# Designing a minibinder against a PAS domain-containing protein

The target is a PAS domain-containing protein from the Patescibacteria group.

Target sequence: MAEDTHHEHLIKELTQLLEPVLTGSPQAVYLYLDDTHKACNQKFADLIGYTSPEEWVANENPIDDVDEEDQERTVKAYMNASTNLKASEEKINLVKKDGEKISVEVIFVPLSYRNEIFVLHFIERR

Starting binder sequence: SLTAKEEFIAFFTEGATPEKIEYFREKVRTLDRDDPDHAVYKNGLLIVYALDGKEEELEEVERM

The two are predicted to dock like this:
């Protein structure tokens, strides 16, 4: 509805603004507003076994990409970043599209754009 | 002392002052590109320059 339209506009603007980060970073990167408004670079899609960023974005349940044992900790880190503007690092397992578990370090980076908070995630395989 | 990741986290929590930006630039210039810490400092610069519309600085950092 109105919230979805706002995030649809915002994700397009942020993806354009942050294109130098998405393409210039040597790491896997994703940007998250909500389950249906998100973006990533090809390095992240490759890391978790998707063929393209668009294929990952089409997955409306991205929490399933996080190993069940690590989901609560991941949500807490995201909420602390998005609510309290606290960047942090977590060591978690991700689950690739084929079911393989991989160990990663994720840095949660809260940023502000036009009075909206969004979170960039930088991922390094362990 | 702080790790590169701790400095990166502090960079966004405490504020990206001109002095901290120059510190990150020096790290990117001096670290080996294969050093995992190089990527951490580079990411910090890419974010700040992208948000501030600093096109020349972005092009420079992308080549570092």

Every structure and binding outcome described here is computed, and none is measured.

1. The binder's Asn43, in helix 3, hydrogen bonds to target Ser25 and Gln27 and rests against Phe122. What does the replacement Asn43 to Ser do?

Prediction: Computed binding goes up, and Ser43 is carried forward. Serine keeps the Ser25 bond and the Phe122 contact but gives up Gln27, while binder Thr13 now meets target Lys86. These contacts do not clearly explain the gain.

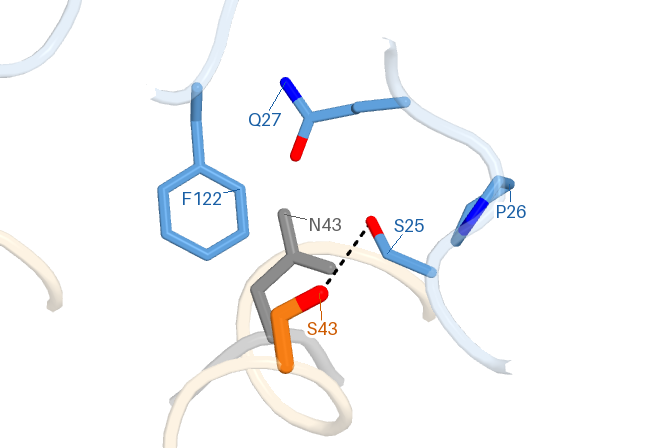
Asn43 to Ser, with the old side chain in gray, the new one in orange, and target Ser25, Pro26, Gln27 and Phe122 in blue. Dashes in these pictures mark polar contacts in a single prediction; the description keeps to bonds found in a majority of the models.

2. In binder helix 1, Ile9 lies against target Ala87 and Ser88. How does Ile9 to Thr compare with the best design so far?

Prediction: It brings a large predicted loss, so Ile9 stays. Threonine touches only Ala87, and binder Thr13 parts from target Lys86. The shorter side chain probably cannot cover this stretch, where a target loop runs into a strand.

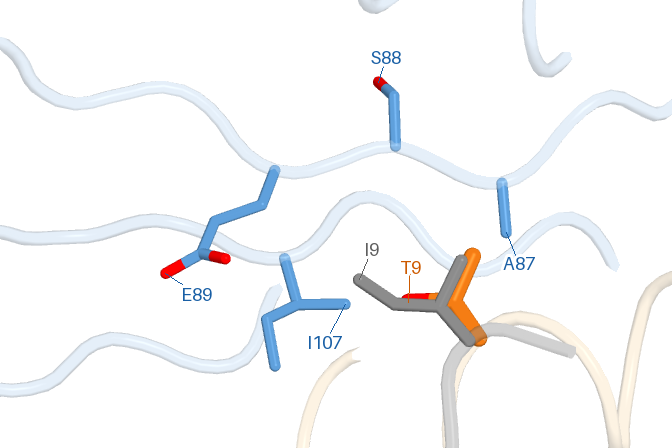
Ile9 to Thr beside target Ala87, Ser88, Glu89 and Ile107.

3. Val40, in binder helix 3, has no lasting contact with the target. What follows from Val40 to Tyr?

Prediction: The variant is a better predicted binder, and Tyr40 is kept. Tyrosine leans on target Ile107 and hydrogen bonds to Glu124, while binder Ile9 also reaches Ile107. A ring plausibly spans a gap to the target's strands that valine leaves open.

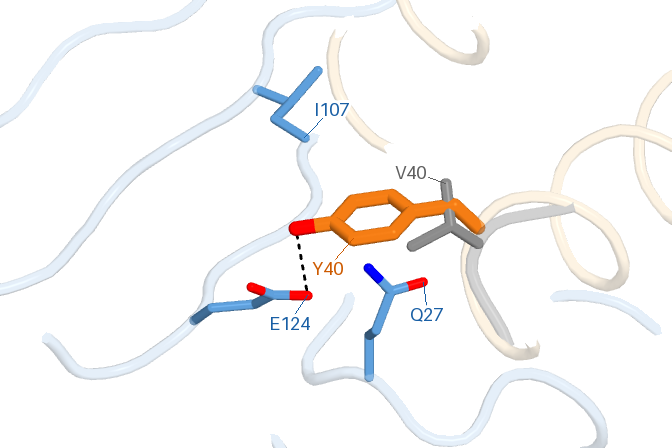
Val40 to Tyr with target Gln27, Ile107 and Glu124.

4. Glu7, in binder helix 1, makes no regular contact with the target. Does Glu7 to Tyr change anything?

Prediction: Computed binding holds level, and Glu7 remains. Tyrosine finds no partner either, presumably because this position lies outside the interface.

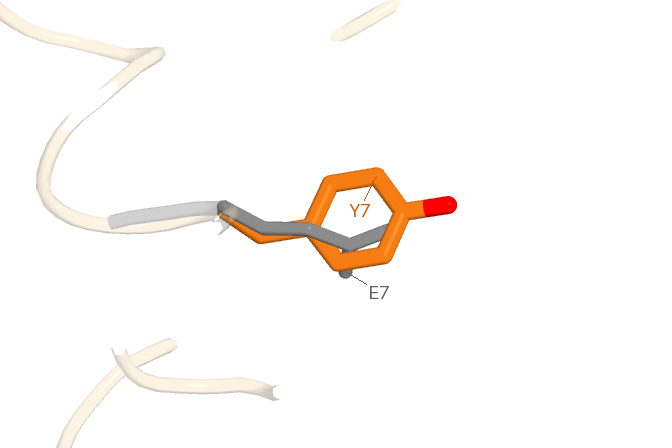
Glu7 to Tyr, with no target residue near enough to draw.

5. Binder Glu62, in helix 4, touches Pro20 in a target helix. What is the effect of Glu62 to Gly?

Prediction: There is no appreciable predicted change, and Glu62 is retained. Glycine loses the Pro20 contact, while binder Lys5 settles against target Glu105. The glutamate's contact seems to contribute little.

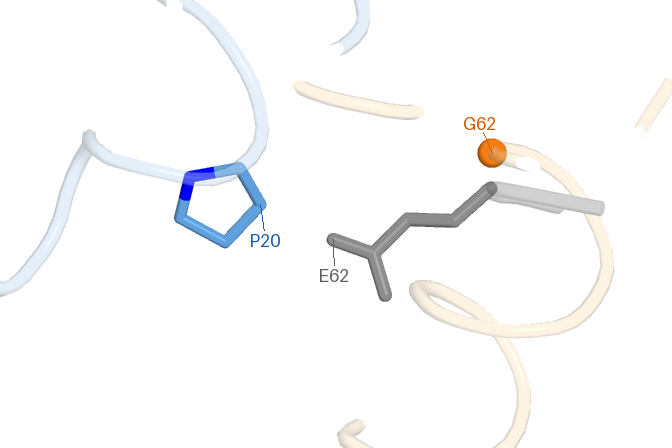
Glu62 to Gly near target Pro20.

6. Binder Tyr40 contacts target Ile107 and hydrogen bonds to Glu124. How does Tyr40 to His fare?

Prediction: It is a comparable predicted binder, so Tyr40 stays. Histidine only grazes target Gln27, Ile107 and Glu124, and binder Lys42 picks up target Pro26. The tyrosine's hydrogen bond therefore looks dispensable: a ring may be enough here, or the new lysine contact may compensate.

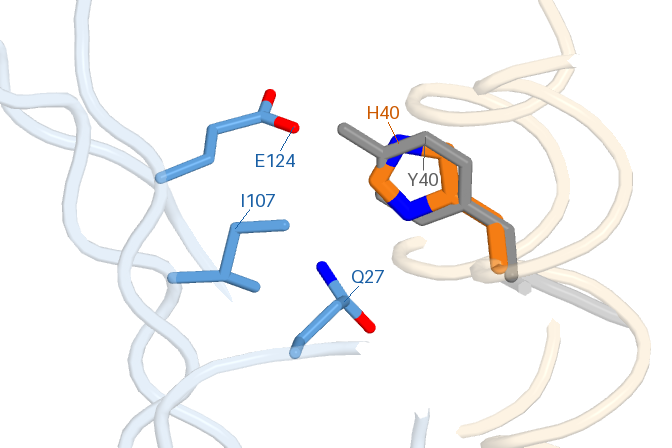
Tyr40 to His alongside target Gln27, Ile107 and Glu124.

7. Ile47, in binder helix 3, sits among the hydrophobic target residues Val21, Leu111, Leu120 and Phe122. What comes of Ile47 to Met?

Prediction: Computed binding is about the same, and Ile47 remains. Methionine holds only Val21 and Leu120. Binder Phe8 loses target Val109, and binder Phe12 and Leu51 lose target Leu111. Binder Lys42 gains target Pro26, while binder Lys5 meets target Glu105 but nears the like-charged Lys91. A flexible hydrophobic chain appears acceptable, though the contacts do not show why the losses cost so little.

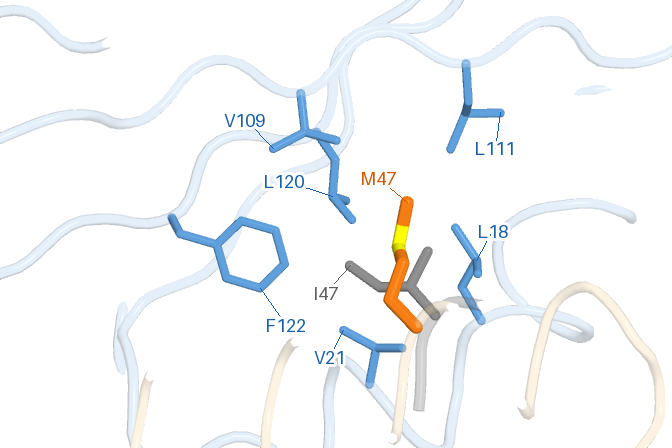
Ile47 to Met amid target Val21, Leu111, Leu120 and Phe122.

8. Phe8, in binder helix 1, lies across target Ile107, Val109 and Phe122. What happens with Phe8 to Leu?

Prediction: Computed binding goes down sharply, and Phe8 is kept. Leucine makes no stable target contact, and binder Leu46 leaves target Gly24. Although still hydrophobic, leucine probably lacks the reach and broad face needed to cover these strands.

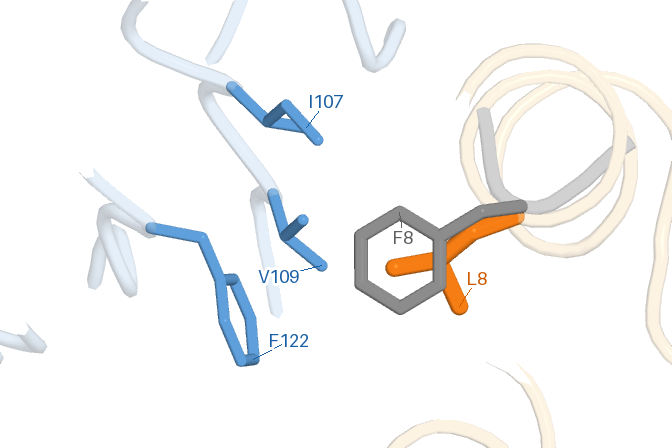
Phe8 to Leu facing target Ile107, Val109 and Phe122.

9. Pro36, in binder helix 3, has no consistent target partner. What does Pro36 to Leu do?

Prediction: This step yields a predicted gain, and Leu36 joins the best design so far. Leucine rests against target Gln27, which binder Tyr40 now touches and hydrogen bonds to. Binder Leu46 shifts from target Gly24 to Pro20, and binder Ser43 loses its bond to target Ser25. Closer enclosure of Gln27 may explain the gain, though removing proline could also let the backbone adjust.

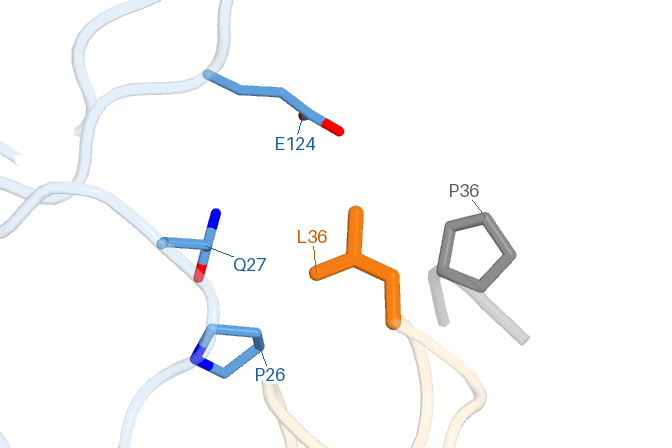
Pro36 to Leu with target Pro26, Gln27 and Glu124.

10. Binder Ala39, in helix 3, abuts Pro26 in a target loop. How does Ala39 to Ser compare?

Prediction: Computed binding hardly moves, so Ala39 stays. Serine keeps Pro26 and hydrogen bonds to target Gln27, but binder Tyr40 loses its hold on that glutamine. The design seems merely to trade one Gln27 partner for another.

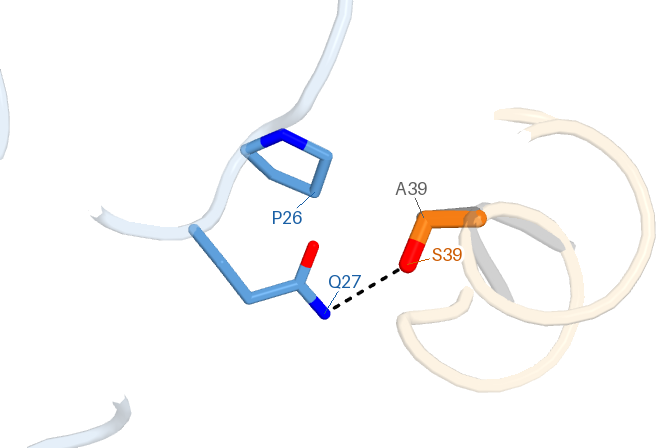
Ala39 to Ser next to target Pro26 and Gln27.

11. Lys5, in binder helix 1, forms salt bridges with target Glu89 and Glu105 and lies along Glu89 and Ile107. What results from Lys5 to Phe?

Prediction: The variant is a far poorer predicted binder, and Lys5 is retained. The binder docks differently, with phenylalanine against target Leu18 and Leu111. An uncharged ring cannot pair with the glutamates, which suggests that the lysine's charge helps set the binder's orientation.

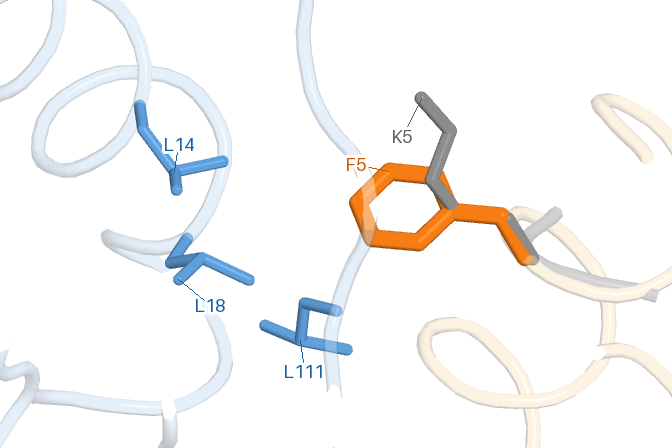
Lys5 to Phe with target Leu14, Leu18 and Leu111, the earlier binder overlaid on the variant's pose.

12. Leu58, in binder helix 4, leans on target Pro20. Does Leu58 to Phe make a difference?

Prediction: Predicted binding is essentially unchanged, and Leu58 remains. The ring still meets Pro20, while binder Phe12, Ile47 and Leu51 lose target Leu111, Val21 and Leu18, respectively. The extra bulk appears tolerated but finds no new partner.

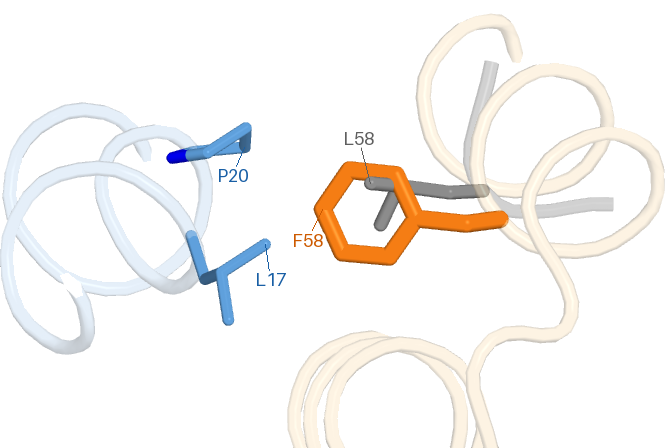
Leu58 to Phe beside target Leu17 and Pro20.

13. Leu51, in binder helix 3, nestles among target Leu18, Leu111, Tyr113 and Phe118. What is the effect of Leu51 to Asn?

Prediction: The predicted loss is large, so Leu51 stays. The variant cannot be placed reliably on the target, leaving its contacts unknown. Asparagine is close to leucine in size, so the likely problem is polarity: an amide pays to shed water and gains little from these largely nonpolar neighbors.

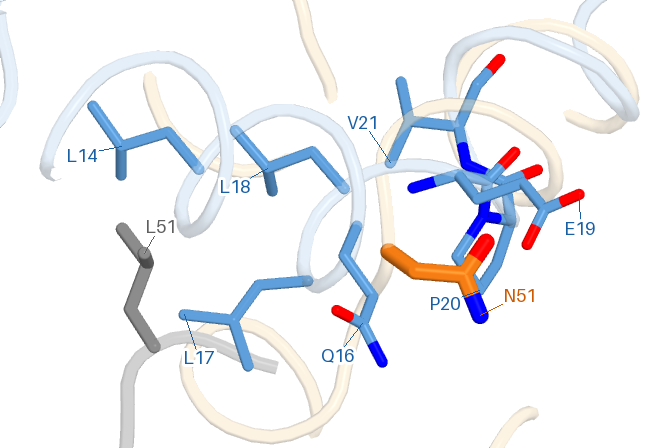
Leu51 to Asn, overlaid on the earlier design's pose, with target residues including Leu17, Leu18 and Val21.

14. Binder Glu62 rests against target Pro20 in the best design so far. What does Glu62 to Asp do?

Prediction: The result is a similar predicted binder, and Glu62 is kept. The shorter acid just brushes Pro20, while binder Ile47 loses target Val21 and binder Leu51 loses target Leu18. As with glycine, reaching the proline from here seems unimportant.

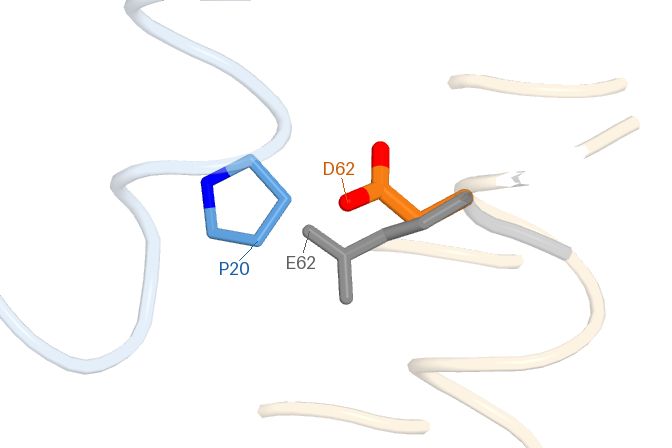
Glu62 to Asp near target Pro20.

15. Phe12, in binder helix 1, covers target Val109 and Leu111. How does Phe12 to Leu fare?

Prediction: Computed binding goes down, and Phe12 stays. Leucine reaches only Val109. Binder Phe8 also loses target Ile107 and Val109, and binder Ile9 loses target Ala87. New contacts from binder Leu36, Ala39 and Lys42 to target Glu124, Gln27 and Pro26, respectively, do not make up for this. The ring probably helps seat helix 1 as a whole against the strands.

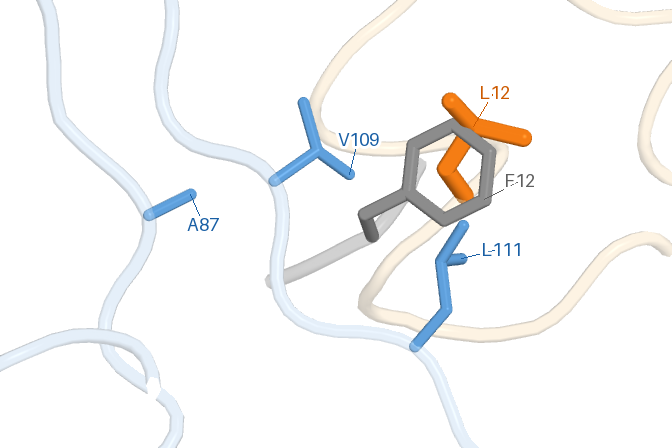
Phe12 to Leu with target Ala87, Val109 and Leu111.

16. Binder Glu62 carries a negative charge and touches target Pro20. What follows from Glu62 to Asn?

Prediction: Computed binding stays about level, and the replacement is dropped. Asparagine maintains the Pro20 contact, while binder Ile47, Leu51 and Leu58 part from target Val21, Leu18 and Pro20, respectively. Taken with glycine and aspartate, this suggests that neither charge nor length matters much here.

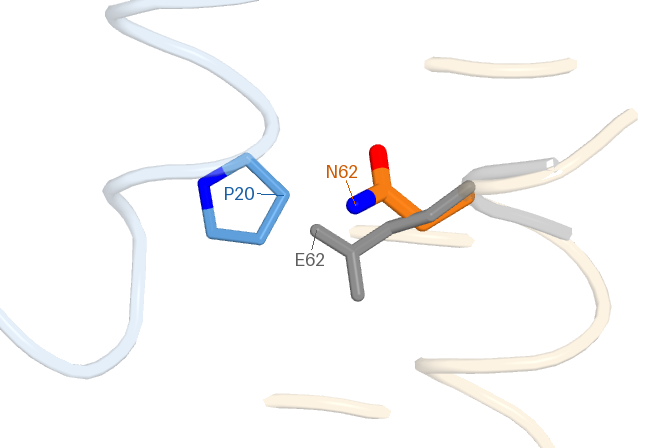
Glu62 to Asn beside target Pro20.

17. Binder Ile9 now contacts target Ala87, Ser88, Glu89 and Ile107. What happens with Ile9 to Tyr?

Prediction: Computed binding goes down steeply, so Ile9 remains. Tyrosine keeps Ala87, Glu89 and Ile107 and adds a hydrogen bond to Glu89, but like threonine it loses Ser88. The rigid ring may fit this spot poorly, although the contacts alone do not explain so large a loss.

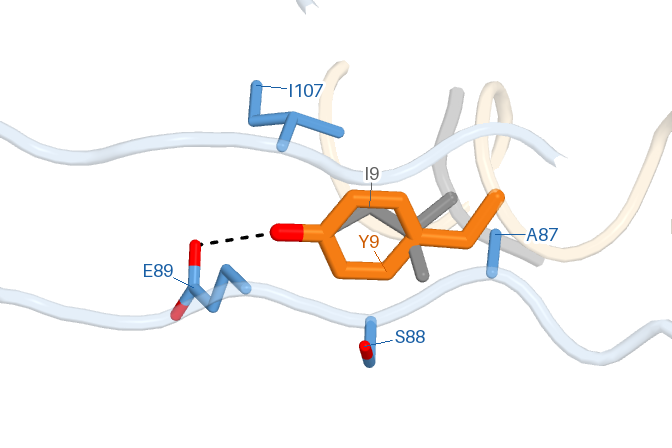
Ile9 to Tyr alongside target Ala87, Ser88, Glu89 and Ile107.

18. Binder Ser43 now touches only target Phe122. How does Ser43 to Gln compare?

Prediction: There is no clear predicted gain or loss, and Ser43 stays. Glutamine keeps Phe122 and hydrogen bonds to target Ser25 and Gln27, as the original asparagine does. Such bonds may only repay the cost of taking polar groups out of water.

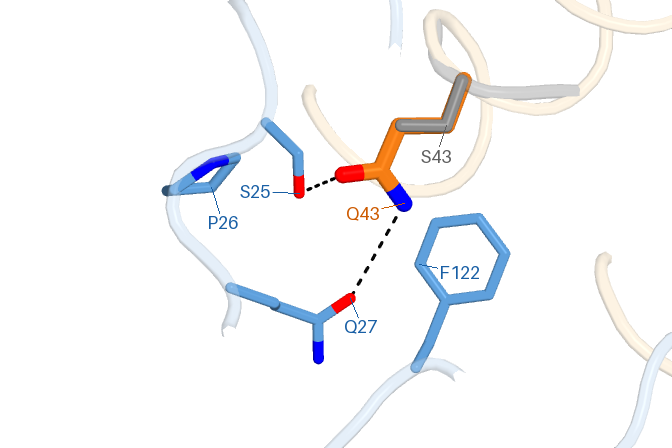
Ser43 to Gln with target Ser25, Pro26, Gln27 and Phe122.

19. Binder Ile9 presents a branched, nonpolar side chain to target Ala87, Ser88, Glu89 and Ile107. What comes of Ile9 to Gln?

Prediction: This step leaves computed binding about the same, and Ile9 is retained. Glutamine lies against Ala87, Ser88 and Ile107 and hydrogen bonds to Glu89. Target Glu124 gains a salt bridge with binder Lys5 and a contact with binder Leu36, while binder Leu51 loses target Leu18, Tyr113 and Phe118. Since glutamine is polar yet preserves the Ser88 contact that threonine and tyrosine lose, size and fit seem to matter more here than hydrophobicity.

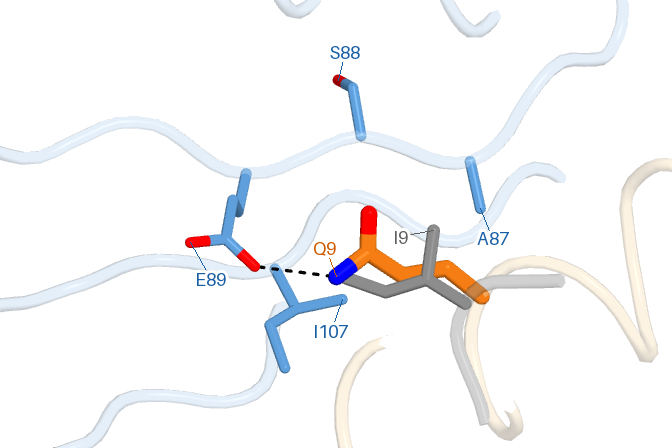
Ile9 to Gln facing target Ala87, Ser88, Glu89 and Ile107.

The best design overall combines Asn43 to Ser, Val40 to Tyr and Pro36 to Leu, all in helix 3. It is a far better predicted binder than the starting design, and its interface is modelled with confidence.

Final binder sequence: SLTAKEEFIAFFTEGATPEKIEYFREKVRTLDRDDLDHAYYKSGLLIVYALDGKEEELEEVERM

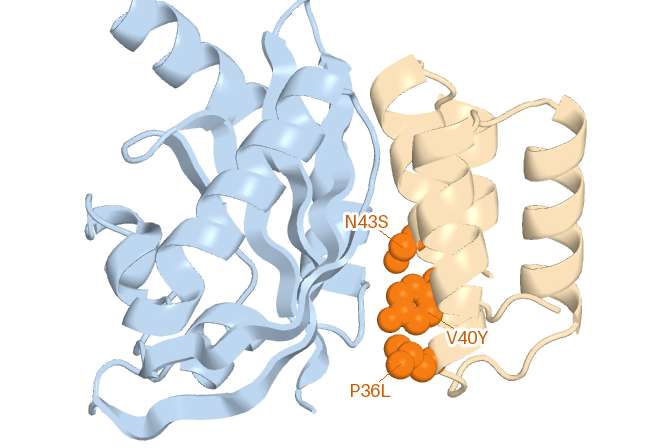
The whole final complex, with the target in pale blue, the binder in pale orange, and the changed side chains Leu36, Tyr40 and Ser43 as orange spheres.

For this target, the predictions favor a hydrophobic core with a positive charge beside it. In binder helix 1, they favor Lys5 opposite target Glu89 and Glu105, and aromatic rings at positions 8 and 12 over the strand surface formed by target Ile107, Val109, Leu111 and Phe122. Position 9 suits a medium-sized side chain, Ile or Gln. In binder helix 3, they favor Leu51 in the patch around target Leu18 and Leu111, and a nonpolar Ile or Met at position 47. Near target Ser25 to Gln27, they favor binder Leu36, Tyr or His at position 40, and Ser at position 43, where Gln does about as well.

The replacements to avoid are those that shrink binder Phe8 or Phe12 to leucine, exchange Lys5 for an uncharged ring, put a polar amide at position 51, or place Thr or Tyr at position 9. Binder positions 7, 39, 58 and 62 tolerate the replacements tried without benefiting, and an added hydrogen bond is no assurance of a predicted gain.